# Reading a helical minibinder against a TIGR03619 family F420-dependent LLM class oxidoreductase

The target is a bacterial TIGR03619 family F420-dependent LLM class oxidoreductase, and the binder is an 88-residue helical minibinder.

Target sequence: MTKTKIGITMMVADFAMEPSELAREIEARGFESFWVPEHSNIPVSRETPWPGSLTGEPLPEEYSHLHDAFVVLAMAAAVTTKLRLGASVLLPAQRDAIWTSKQISSLDFLSKGRLEIGVGVGWNREELASHGTAFPDRWQRTRETVEAMRELWANEVGSYSGKFVNIAPTWQWPKPAQPSGPPIHLGGGTGPRLLGEVAQWADGWLPISARPSLASRLVLLREACERAGRDYNRMKISVFGANTTADGLSNLFEEGITRAVLTLPPAKRDVILPLLDEWAATKDQVLARVG

Starting binder sequence: SMTEEEKEELLEMLRELLEKAREERKKNPTDDTKDEEEFLEWLIEQVENDLIDDEDILYLVKEYMIMKGDDSEKFKALFAFALAIYLN

The predicted pose of the binder on its target:
Amino acid sequence: MTKTKIGITMMVADFAMEPSELAREIEARGFESFWVPEHSNIPVSRETPWPGSLTGEPLPEEYSHLHDAFVVLAMAAAVTTKLRLGASVLLPAQRDAIWTSKQISSLDFLSKGRLEIGVGVGWNREELASHGTAFPDRWQRTRETVEAMRELWANEVGSYSGKFVNIAPTWQWPKPAQPSGPPIHLGGGTGPRLLGEVAQWADGWLPISARPSLASRLVLLREACERAGRDYNRMKISVFGANTTADGLSNLFEEGITRAVLTLPPAKRDVILPLLDEWAATKDQVLARVG
Amino acid sequence: SMTEEEKEELLEMLRELLEKAREERKKNPTDDTKDEEEFLEWLIEQVENDLIDDEDILYLVKEYMIMKGDDSEKFKALFAFALAIYLN
């Protein structure tokens, strides 16, 4: 039985609705999940184009105003009981594996297993460089960090030896409440490299936009799963930037996704709450259609 | 919607980039040069077989530009052409 899941994301900027209040309002309306992005800093001198620009639009102001993802998720966890909580996306290539593992395992433990982690390799060359990561290394650093964290979660004594991440045998508690740690989704692209990485080590794919068309990308993912010996039917597919109409959402679920995430503008509560009310009604309509 | 002439012109631009990407991969075989070659091969296949529309093409050209980080005249021309197709 495949449950249709509809969640919410917002660029949780310091000028937008307070995120713990937002989390309560999301849960109260029956949404399945709440997702927040991560950017540690936005270097002033940036040559890398913004991936969200369709026709040359500049980087939105909210990108340099984001709250820390783990701080927000911890505050959200404290005021909700069922809402799943996620990062979309965390940037492991610019983080320390041991500290990040501790943050994730503690939050998953304290939230009683409600954490989900979307990771991306990073698109902003200058942000990665601020943390000592060369852009070409981002794929392997991301994979090694995820592997290292899973070793720390799965074993009483964890260790890891890779090109970029090395952890001598060590203890780290708490362990996550979820038996194998929180699900880890990979997002931030749609091409053969990203979907190959999804198929090899991720629990799901997290496309940041409903475009390009899902059908062609799902073919690529299925082929990658076959090459990797992984069962495509177990892959979780969470589409961000999903169409907010009942027909649009129904069509996505008919194509085989497991979760649609609707994007709120980074605005105050008087803009946000009417949108949540409208989308809650749409959610209920879609759930009645597809179960 | 993309005309047959626009499609062939787009494919010519992409095949030129693929040729350059293959040369670069031979010279400097890294994960990034492998990724570029494979992305272009896949994108060309999508365009050749009419598997994606002009909006999809624009998004994928954008993804390619981010991968490269290069704003040379060839990349700017590719983006401008994809945008013109989309806005047509």
């Amino acid at each position: 039985m495949t449950k249709t899941k509809i969640g919410i994301t917002m660029m949780v900027a310091d000028f937008a609705m307070e995120p713990s209040e937002l989390a309560r309002e999301i849960e109260a309306r029956g949404f399945e999940s709440f997702w927040v992005p991560e950017h540690s800093n936005i270097p002033v001198s940036r040559e890398t184009p913004w991936p969200g620009s369709l026709t040359g639009e500049p980087l939105p102001e909210e990108y340099s105003h984001l709250h820390d993802a783990f701080v927000v998720l911890a505050m959200a966890a404290a005021v909700t009981t069922k809402l799943r909580l996620g990062a979309s996306v965390l940037l492991p290539a610019q983080r320390d594996a041991i500290w990040t593992s501790k943050q994730i395992s503690s939050l998953d433990f304290l939230s009683k297993g409600r954490l989900e982690i979307g990771v991306g390799v990073g698109w902003n060359r200058e942000e990665l460089a601020s943390h000592g990561t060369a852009f070409p290394d981002r794929w392997q650093r991301t994979r090694e960090t995820v592997e290292a964290m899973r070793e720390l979660w799965a074993n009483e004594v964890g260790s890891y030896s890779g090109k970029f991440v090395n952890i001598a045998p060590t203890w780290q508690w708490p362990k996550p409440a979820q038996p194998s740690g929180p699900p880890i989704h990979l997002g931030g692209g749609t091409g053969p490299r990203l979907l190959g990485e999804v198929a090899q080590w991720a629990d799901g794919w997290l496309p940041i936009s409903a475009r390009p068309s899902l059908a062609s990308r799902l073919v690529l993912l299925r082929e990658a799963c076959e090459r990797a010996g992984r069962d495509y039917n177990r892959m979780k597919i969470s589409v961000f930037g999903a169409n907010t109409t009942a027909d649009g959402l129904s069509n996505l679920f008919e194509e085989g996704i497991t979760r649609a995430v609707l994007t709120l503008p980074p605005a105050k509560r008087d803009v946000i709450l009417p949108l949540l009310d409208e989308w809650a009604a749409t959610k209920d309509q879609v759930l009645a259609r597809v179960g | 919607s993309m005309t047959e002439e626009e499609k062939e012109e787009l494919l010519e631009m992409l095949r030129e980039l693929l040729e350059k990407a293959r040369e670069e991969r031979k010279k400097n075989p890294t994960d990034d040069t492998k990724d570029e070659e494979e992305f272009l091969e896949w994108l060309i296949e999508q365009v050749e077989n009419d598997l994606i529309d002009d909006e999809d093409i624009l998004y994928l050209v954008k993804e390619y530009m981010i991968m490269k980080g290069d704003d040379s005249e060839k990349f700017k021309a590719l983006f401008a052409f994809a945008l013109a197709i989309y806005l047509n």

The structures here are computed models, and the outcomes are likewise predictions from modelled interfaces, not measurements of binding.

## Aspartate 53 to glutamate, methionine 67 to glutamate, lysine 68 to histidine

The starting design was the first template. Its Asp53, in the loop before helix 3, formed a salt bridge with target Arg211. Met67 and Lys68, on helix 3, each hydrogen-bonded to target Arg125 through their backbones.

In this triple variant, the binder's predicted hold on the target was weaker, so the template stayed. The model didn't settle on a reliable pose, so the new contacts can't be read. Glutamate keeps aspartate's charge, and the contacts don't show which substitution did the harm.

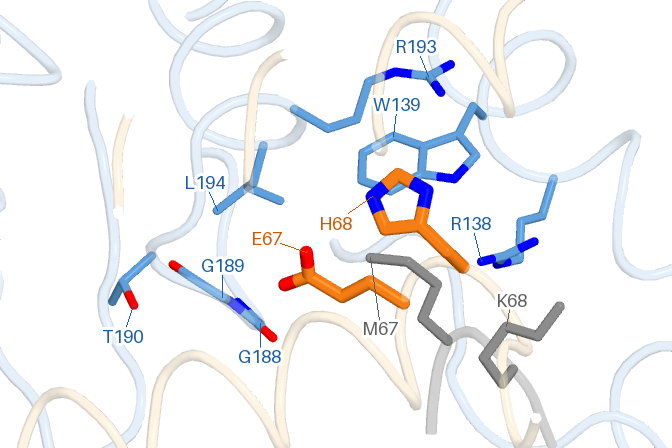
Met67 to glutamate and Lys68 to histidine, with the old side chains in gray, the new ones in orange, and target residues including Arg138, Trp139 and Arg193 in blue. Each close-up shows one of several predicted models, with close polar atoms joined by dashes; the description keeps to bonds found in a majority of the models.

## Tyrosine 59 to phenylalanine, lysine 62 to asparagine

Both residues sit on helix 3. Tyr59 packed against target Leu54 and Arg211, while Lys62 made only glancing contact with the loop around target Pro51 and Ser53.

With both substitutions in the sequence, predicted affinity was much lower, and the template was kept. Again there was no dependable pose to compare. Phenylalanine keeps the ring but loses tyrosine's hydroxyl, and asparagine is shorter than lysine and uncharged; either loss could have mattered.

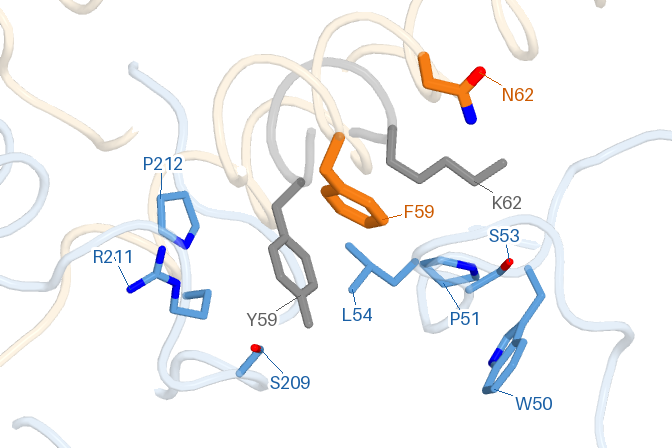
Tyr59 to phenylalanine and Lys62 to asparagine, laid onto the earlier pose near target Leu54, Arg211 and Pro212.

## Tyrosine 59 to tryptophan, phenylalanine 79 to asparagine

Let's talk about a different change at Tyr59, paired with one at Phe79 on helix 4, which only brushed target Leu54.

The pair was predicted to help binding greatly, and this variant became the new template. Trp59 packed across target Gly52, Ser53, Leu54 and Pro212, whereas Asn79 had no steady contact. Nearby, Gln46 gained a hydrogen bond to Ser216, and Glu55 and Lys62 now packed on Leu54. Tryptophan's larger aromatic surface probably suits this patch, though the two substitutions were never separated.

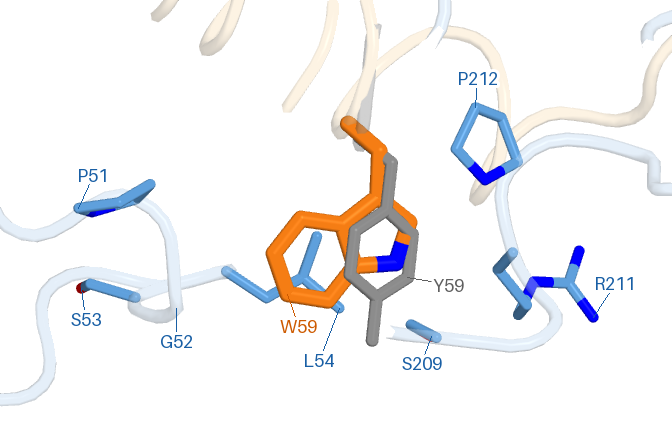
Tyr59 to tryptophan, beside target Gly52, Ser53, Leu54 and Pro212.

## Leucine 58 to arginine, leucine 60 to isoleucine

On helix 3 of the new template, Leu58 packed on target Leu54 and Leu60 on target Pro212, two greasy contacts on either side of Trp59.

Taken on its own, this variant may well bind far less tightly than the template, according to the prediction, and it was not carried forward. No trustworthy pose emerged. A charged arginine in place of a leucine that faced another leucine is a plausible cause, but the isoleucine can't be cleared.

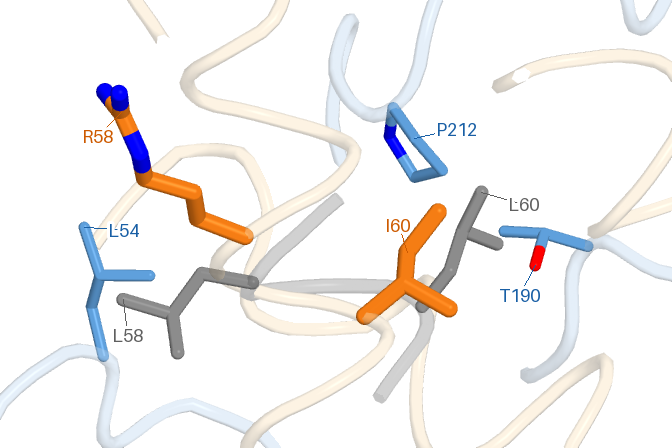
Leu58 to arginine and Leu60 to isoleucine, laid onto the earlier pose near target Leu54 and Pro212.

## Aspartate 35 to phenylalanine, glutamate 55 to glutamine

Asp35, on helix 2, packed on target Arg193. Glu55, at the start of helix 3, packed on target Leu54 and Arg211 and formed a salt bridge with that arginine.

In this variant, the binder's hold on the target was predicted to be far weaker, leaving the template in place. Phe35 still packed on Arg193, but Gln55 shifted to Pro212, and the salt bridges from both position 55 and Asp53 to Arg211 were gone. Losing negative charge opposite target arginines likely contributed.

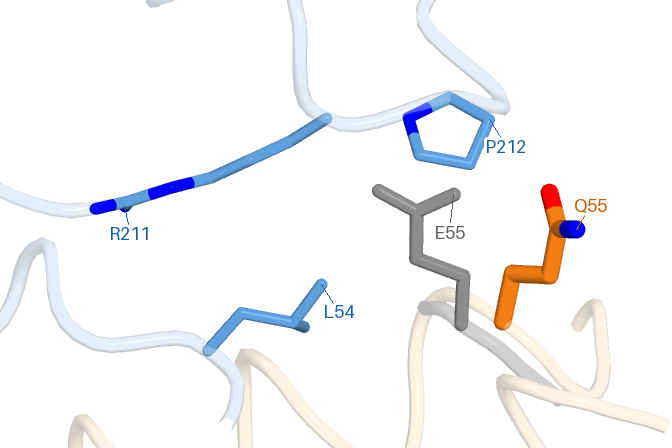
Glu55 to glutamine, near target Leu54, Arg211 and Pro212.

## Glutamine 46 to tyrosine, glutamate 55 to glutamine, leucine 83 to alanine

Here the glutamine at 55 came with two other changes. Gln46, on helix 2, hydrogen-bonded to target Ser216, and Leu83, on helix 4, packed on target Thr55.

With all three in the sequence, predicted affinity was lower, and the template held. Tyr46 found new partners in target Leu220 and Glu223, and Asp56 gained a salt bridge with Arg217. Against that, Gln55 and Asp53 no longer formed salt bridges with Arg211, and Ala83 was too short to do more than graze Leu54. The new contacts apparently didn't make up for the lost ones.

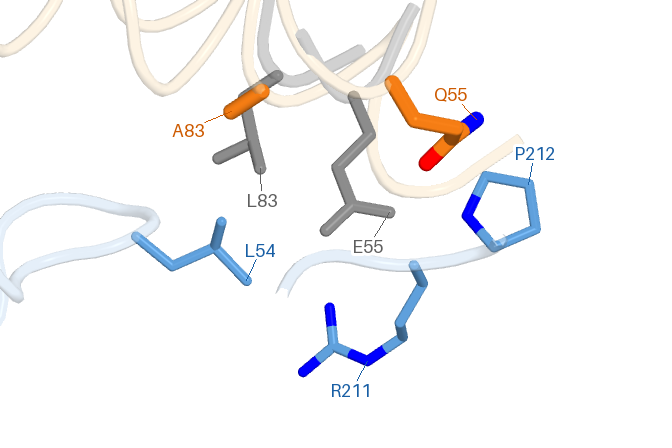
Glu55 to glutamine and Leu83 to alanine, with target Leu54, Arg211 and Pro212.

## Aspartate 35 to tryptophan, glutamate 55 to glutamine, isoleucine 66 to tryptophan

Let's talk about Ile66, which sat on helix 3, packed on target Pro49 and Pro51, and hydrogen-bonded to target Arg125 through its backbone. It changed together with Asp35 and Glu55.

The combination was predicted to hurt binding badly, and the template was unchanged. Trp66 moved to target Val121 and Trp123, its backbone now bonding to Arg138 instead. Trp59 lost its packing on Gly52 and Ser53. Tryptophan's bulk at 66 may have disturbed the fit, but the changes at 35 and 55 also removed charge.

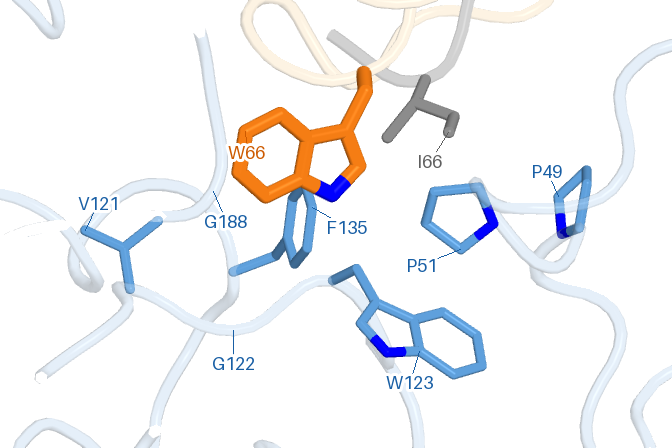
Ile66 to tryptophan, near target Pro49, Pro51, Val121 and Trp123.

## Aspartate 31 to glutamate, leucine 60 to isoleucine, lysine 62 to alanine

Asp31, on helix 2, just touched target Arg193. Leu60 packed on target Pro212, and Lys62 on target Ser53 and Leu54.

Taken on its own, this variant may well bind much less tightly than the template, by the model's reckoning, so nothing was carried forward. The pose was unreliable. Alanine removes most of the lysine side chain that covered Ser53 and Leu54, which is one likely reason among three substitutions.

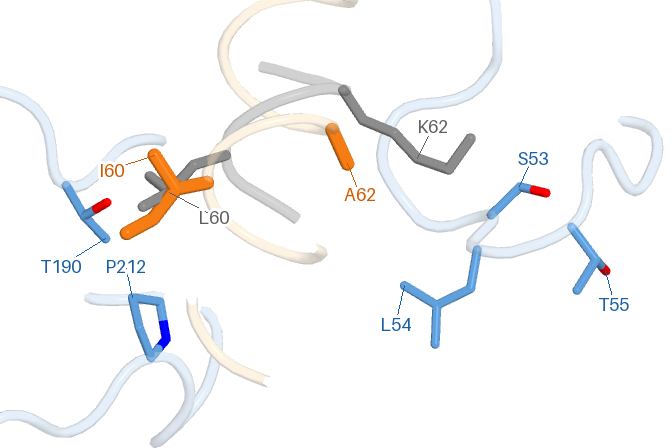
Leu60 to isoleucine and Lys62 to alanine, near target Ser53, Leu54 and Pro212.

## Lysine 62 to phenylalanine, glutamate 63 to aspartate

Glu63, beside Lys62 on helix 3, packed on target Gly189 and Thr190, and its side chain hydrogen-bonded to Thr190.

In this variant, the binder's hold was predicted to be far weaker, and the template remained. Phe62 packed well, on target Pro51, Ser53 and Leu54. Asp63 kept only a hydrogen bond to the backbone of Thr190, and Gln46 lost its bond to Ser216. Aspartate's shorter reach may explain the thinner contacts at 63.

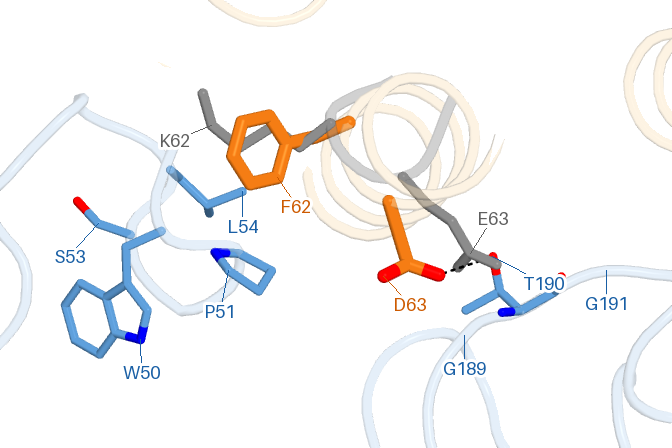
Lys62 to phenylalanine and Glu63 to aspartate, near target Ser53, Leu54, Gly189 and Thr190.

## Aspartate 31 to glutamate, isoleucine 52 to aspartate, glutamate 55 to lysine

Ile52, in the loop before helix 3, had only slight contact with target Ser213 and Ser216.

With these substitutions in the sequence, predicted affinity was lower, and the template stayed. Asp52 gained a salt bridge with target Arg217, and Glu31 touched Arg193 as lightly as before. Lys55, however, sat near Arg211 with the same charge, and the salt bridges from Asp53 and Asp56 to that arginine disappeared. Repulsion at 55 is the likeliest problem.

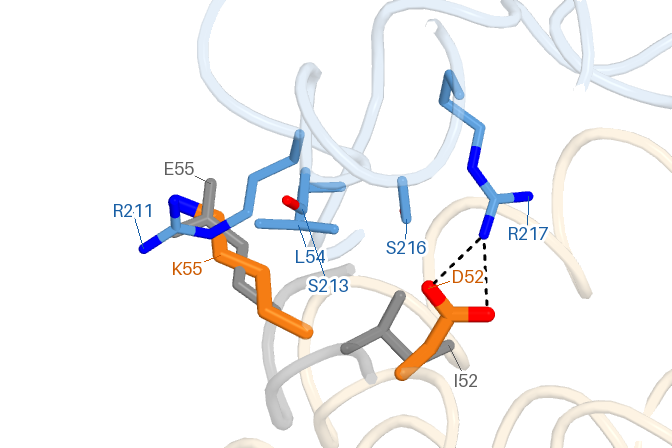
Glu55 to lysine and Ile52 to aspartate, near target Arg211, Ser213 and Arg217.

## Aspartate 35 to glutamine, aspartate 56 to serine

Let's talk about Asp56 on helix 3. It formed a salt bridge with target Arg211, packed on Pro212 and Ser213, and hydrogen-bonded to Ser213's backbone. Asp35 packed on Arg193.

Changing both was predicted to hurt binding severely, and the template didn't move. No firm pose came back. Each substitution removed a negative charge near a target arginine, which probably counted against the pair.

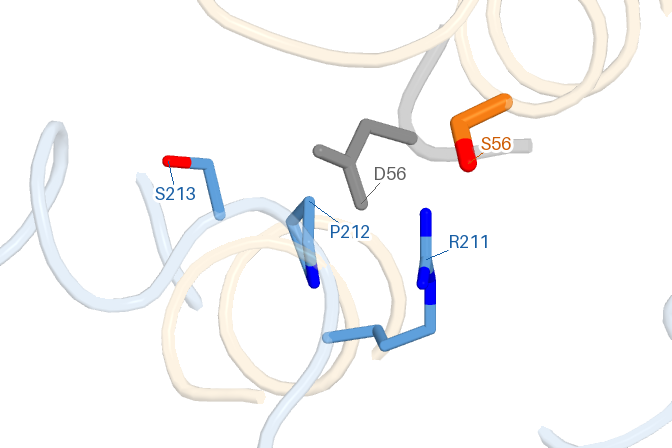
Asp56 to serine, laid onto the earlier pose near target Arg211, Pro212 and Ser213.

## Aspartate 32 to isoleucine, glutamate 55 to arginine

Asp32, on helix 2, lightly touched target Pro136. Glu55 was still the template's salt-bridge partner for Arg211.

Taken on its own, this variant may well bind far less tightly than the template, the prediction says, and it was dropped. Ile32 packed more firmly on Pro136, but Arg55 had no steady contact, and Asp53 and Asp56 lost their salt bridges with Arg211. Putting one arginine opposite another probably cost more than the greasy contact gained.

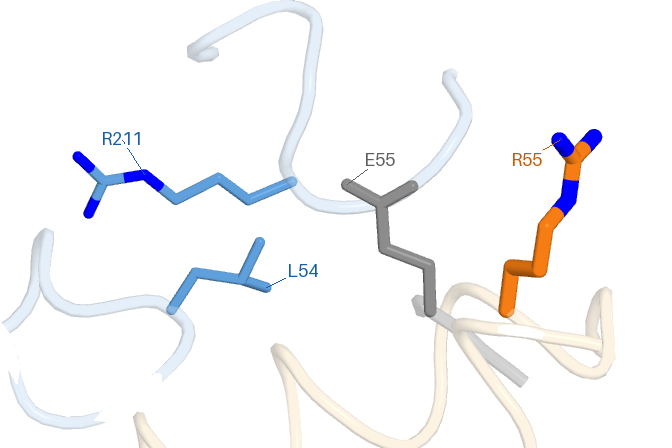
Glu55 to arginine, near target Leu54 and Arg211.

## Aspartate 31 to alanine, lysine 62 to glutamine

Asp31 barely met target Arg193, while Lys62 packed on target Ser53 and Leu54.

In this variant, the binder's hold was predicted to be far weaker, so the template carried on. Ala31 touched Arg193 about as lightly as before. Gln62 only skimmed Ser53 and Leu54, and Asp56 lost its packing on Ser213. The shorter side chain at 62 is a possible cause, though these modest changes don't fully explain so large a drop.

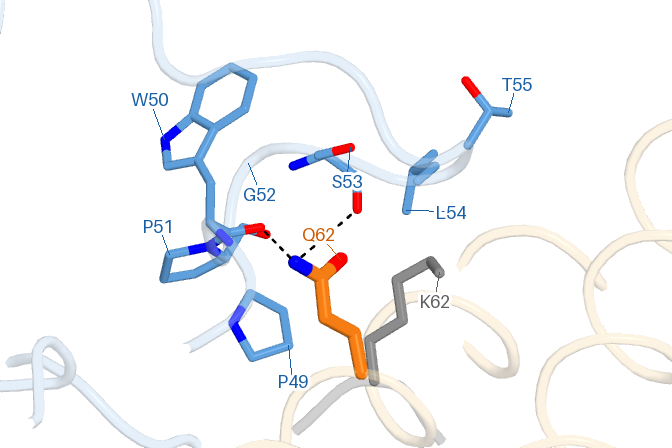
Lys62 to glutamine, near target Pro51, Ser53 and Leu54.

## Aspartate 35 to glutamine, glutamine 46 to lysine

Both positions are on helix 2: Asp35 against target Arg193, Gln46 hydrogen-bonded to target Ser216.

With both substitutions in the sequence, predicted affinity was much lower, and the template was retained. Gln35 still packed on Arg193, but Lys46 had no steady contact. Both changes shifted charge towards positive on a helix that meets target arginines, a likely handicap.

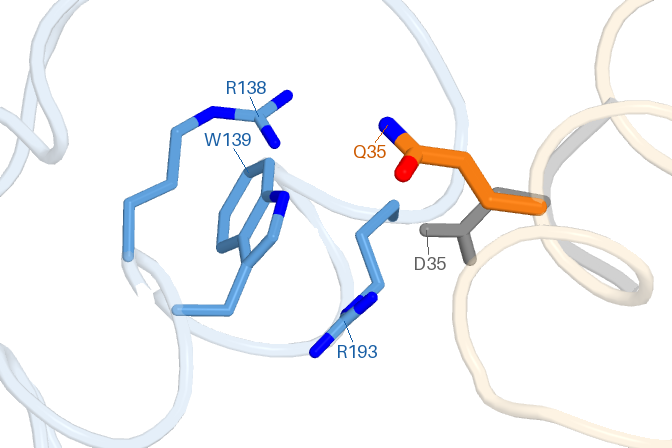
Asp35 to glutamine, near target Arg138, Trp139 and Arg193.

## Tryptophan 42 to isoleucine, glutamine 46 to glutamate, phenylalanine 75 to leucine

Let's talk about Trp42, which packed on target Pro192, Arg217 and Leu220 from helix 2. It changed along with Gln46 and with Phe75, a helix 4 residue without steady target contact.

The trio was predicted to help binding, and it became the new template. Ile42 kept Pro192 and Leu220. Glu46 kept the hydrogen bond to Ser216 and added a salt bridge with Arg217. That new charge pairing is the likeliest source of the gain, though the three substitutions weren't tested apart.

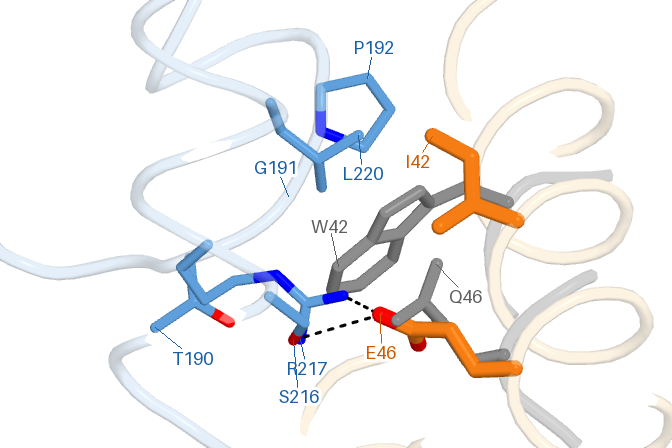
Trp42 to isoleucine and Gln46 to glutamate, near target Pro192, Ser216, Arg217 and Leu220.

This last variant was the best design overall, predicted to bind far better than the starting one.

Final binder sequence: SMTEEEKEELLEMLRELLEKAREERKKNPTDDTKDEEEFLEILIEEVENDLIDDEDILWLVKEYMIMKGDDSEKLKALNAFALAIYLN

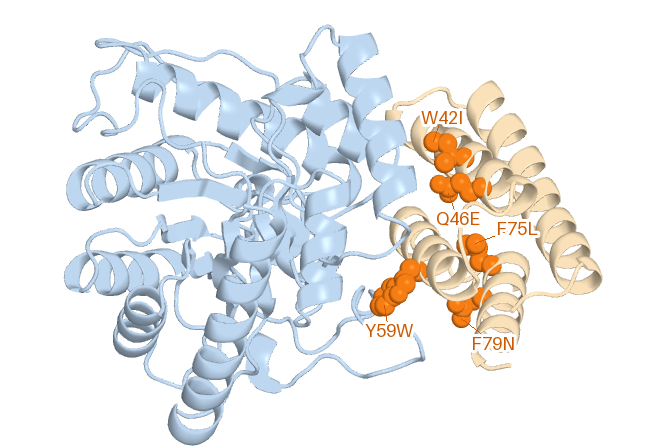
The whole final complex, with the target in pale blue, the binder in pale orange, and the side chains that differ from the start as orange spheres.

## What this target wants from a binder

The predictions favor negative charge facing the target's arginines. Glu55, Asp53 and Asp56 serve Arg211, Glu46 serves Arg217, and Asp35 sits against Arg193. Every variant that made position 55 neutral or positive was predicted to be worse, as was every one that replaced Asp35, even with side chains that still packed on Arg193. Each carried other changes, so the cost of any one is uncertain.

Around target Leu54 and Pro212, the predictions favor a broad aromatic at 59, where tryptophan appeared in a much better variant and phenylalanine in a much worse one. Leucines at 58 and 60 and a long lysine at 62 complete that surface; all the replacements seen there came in losing variants. Glu63 appears to need its full length to reach Thr190, and Ile66 fits against Pro49 and Pro51 without tryptophan's bulk. Position 42 needs a greasy side chain, but isoleucine seems to be enough.

What to avoid, on these predictions, is positive charge at 46 or 55, trimmed side chains at 62 and 63, and the assumption that a new contact pays for a lost salt bridge.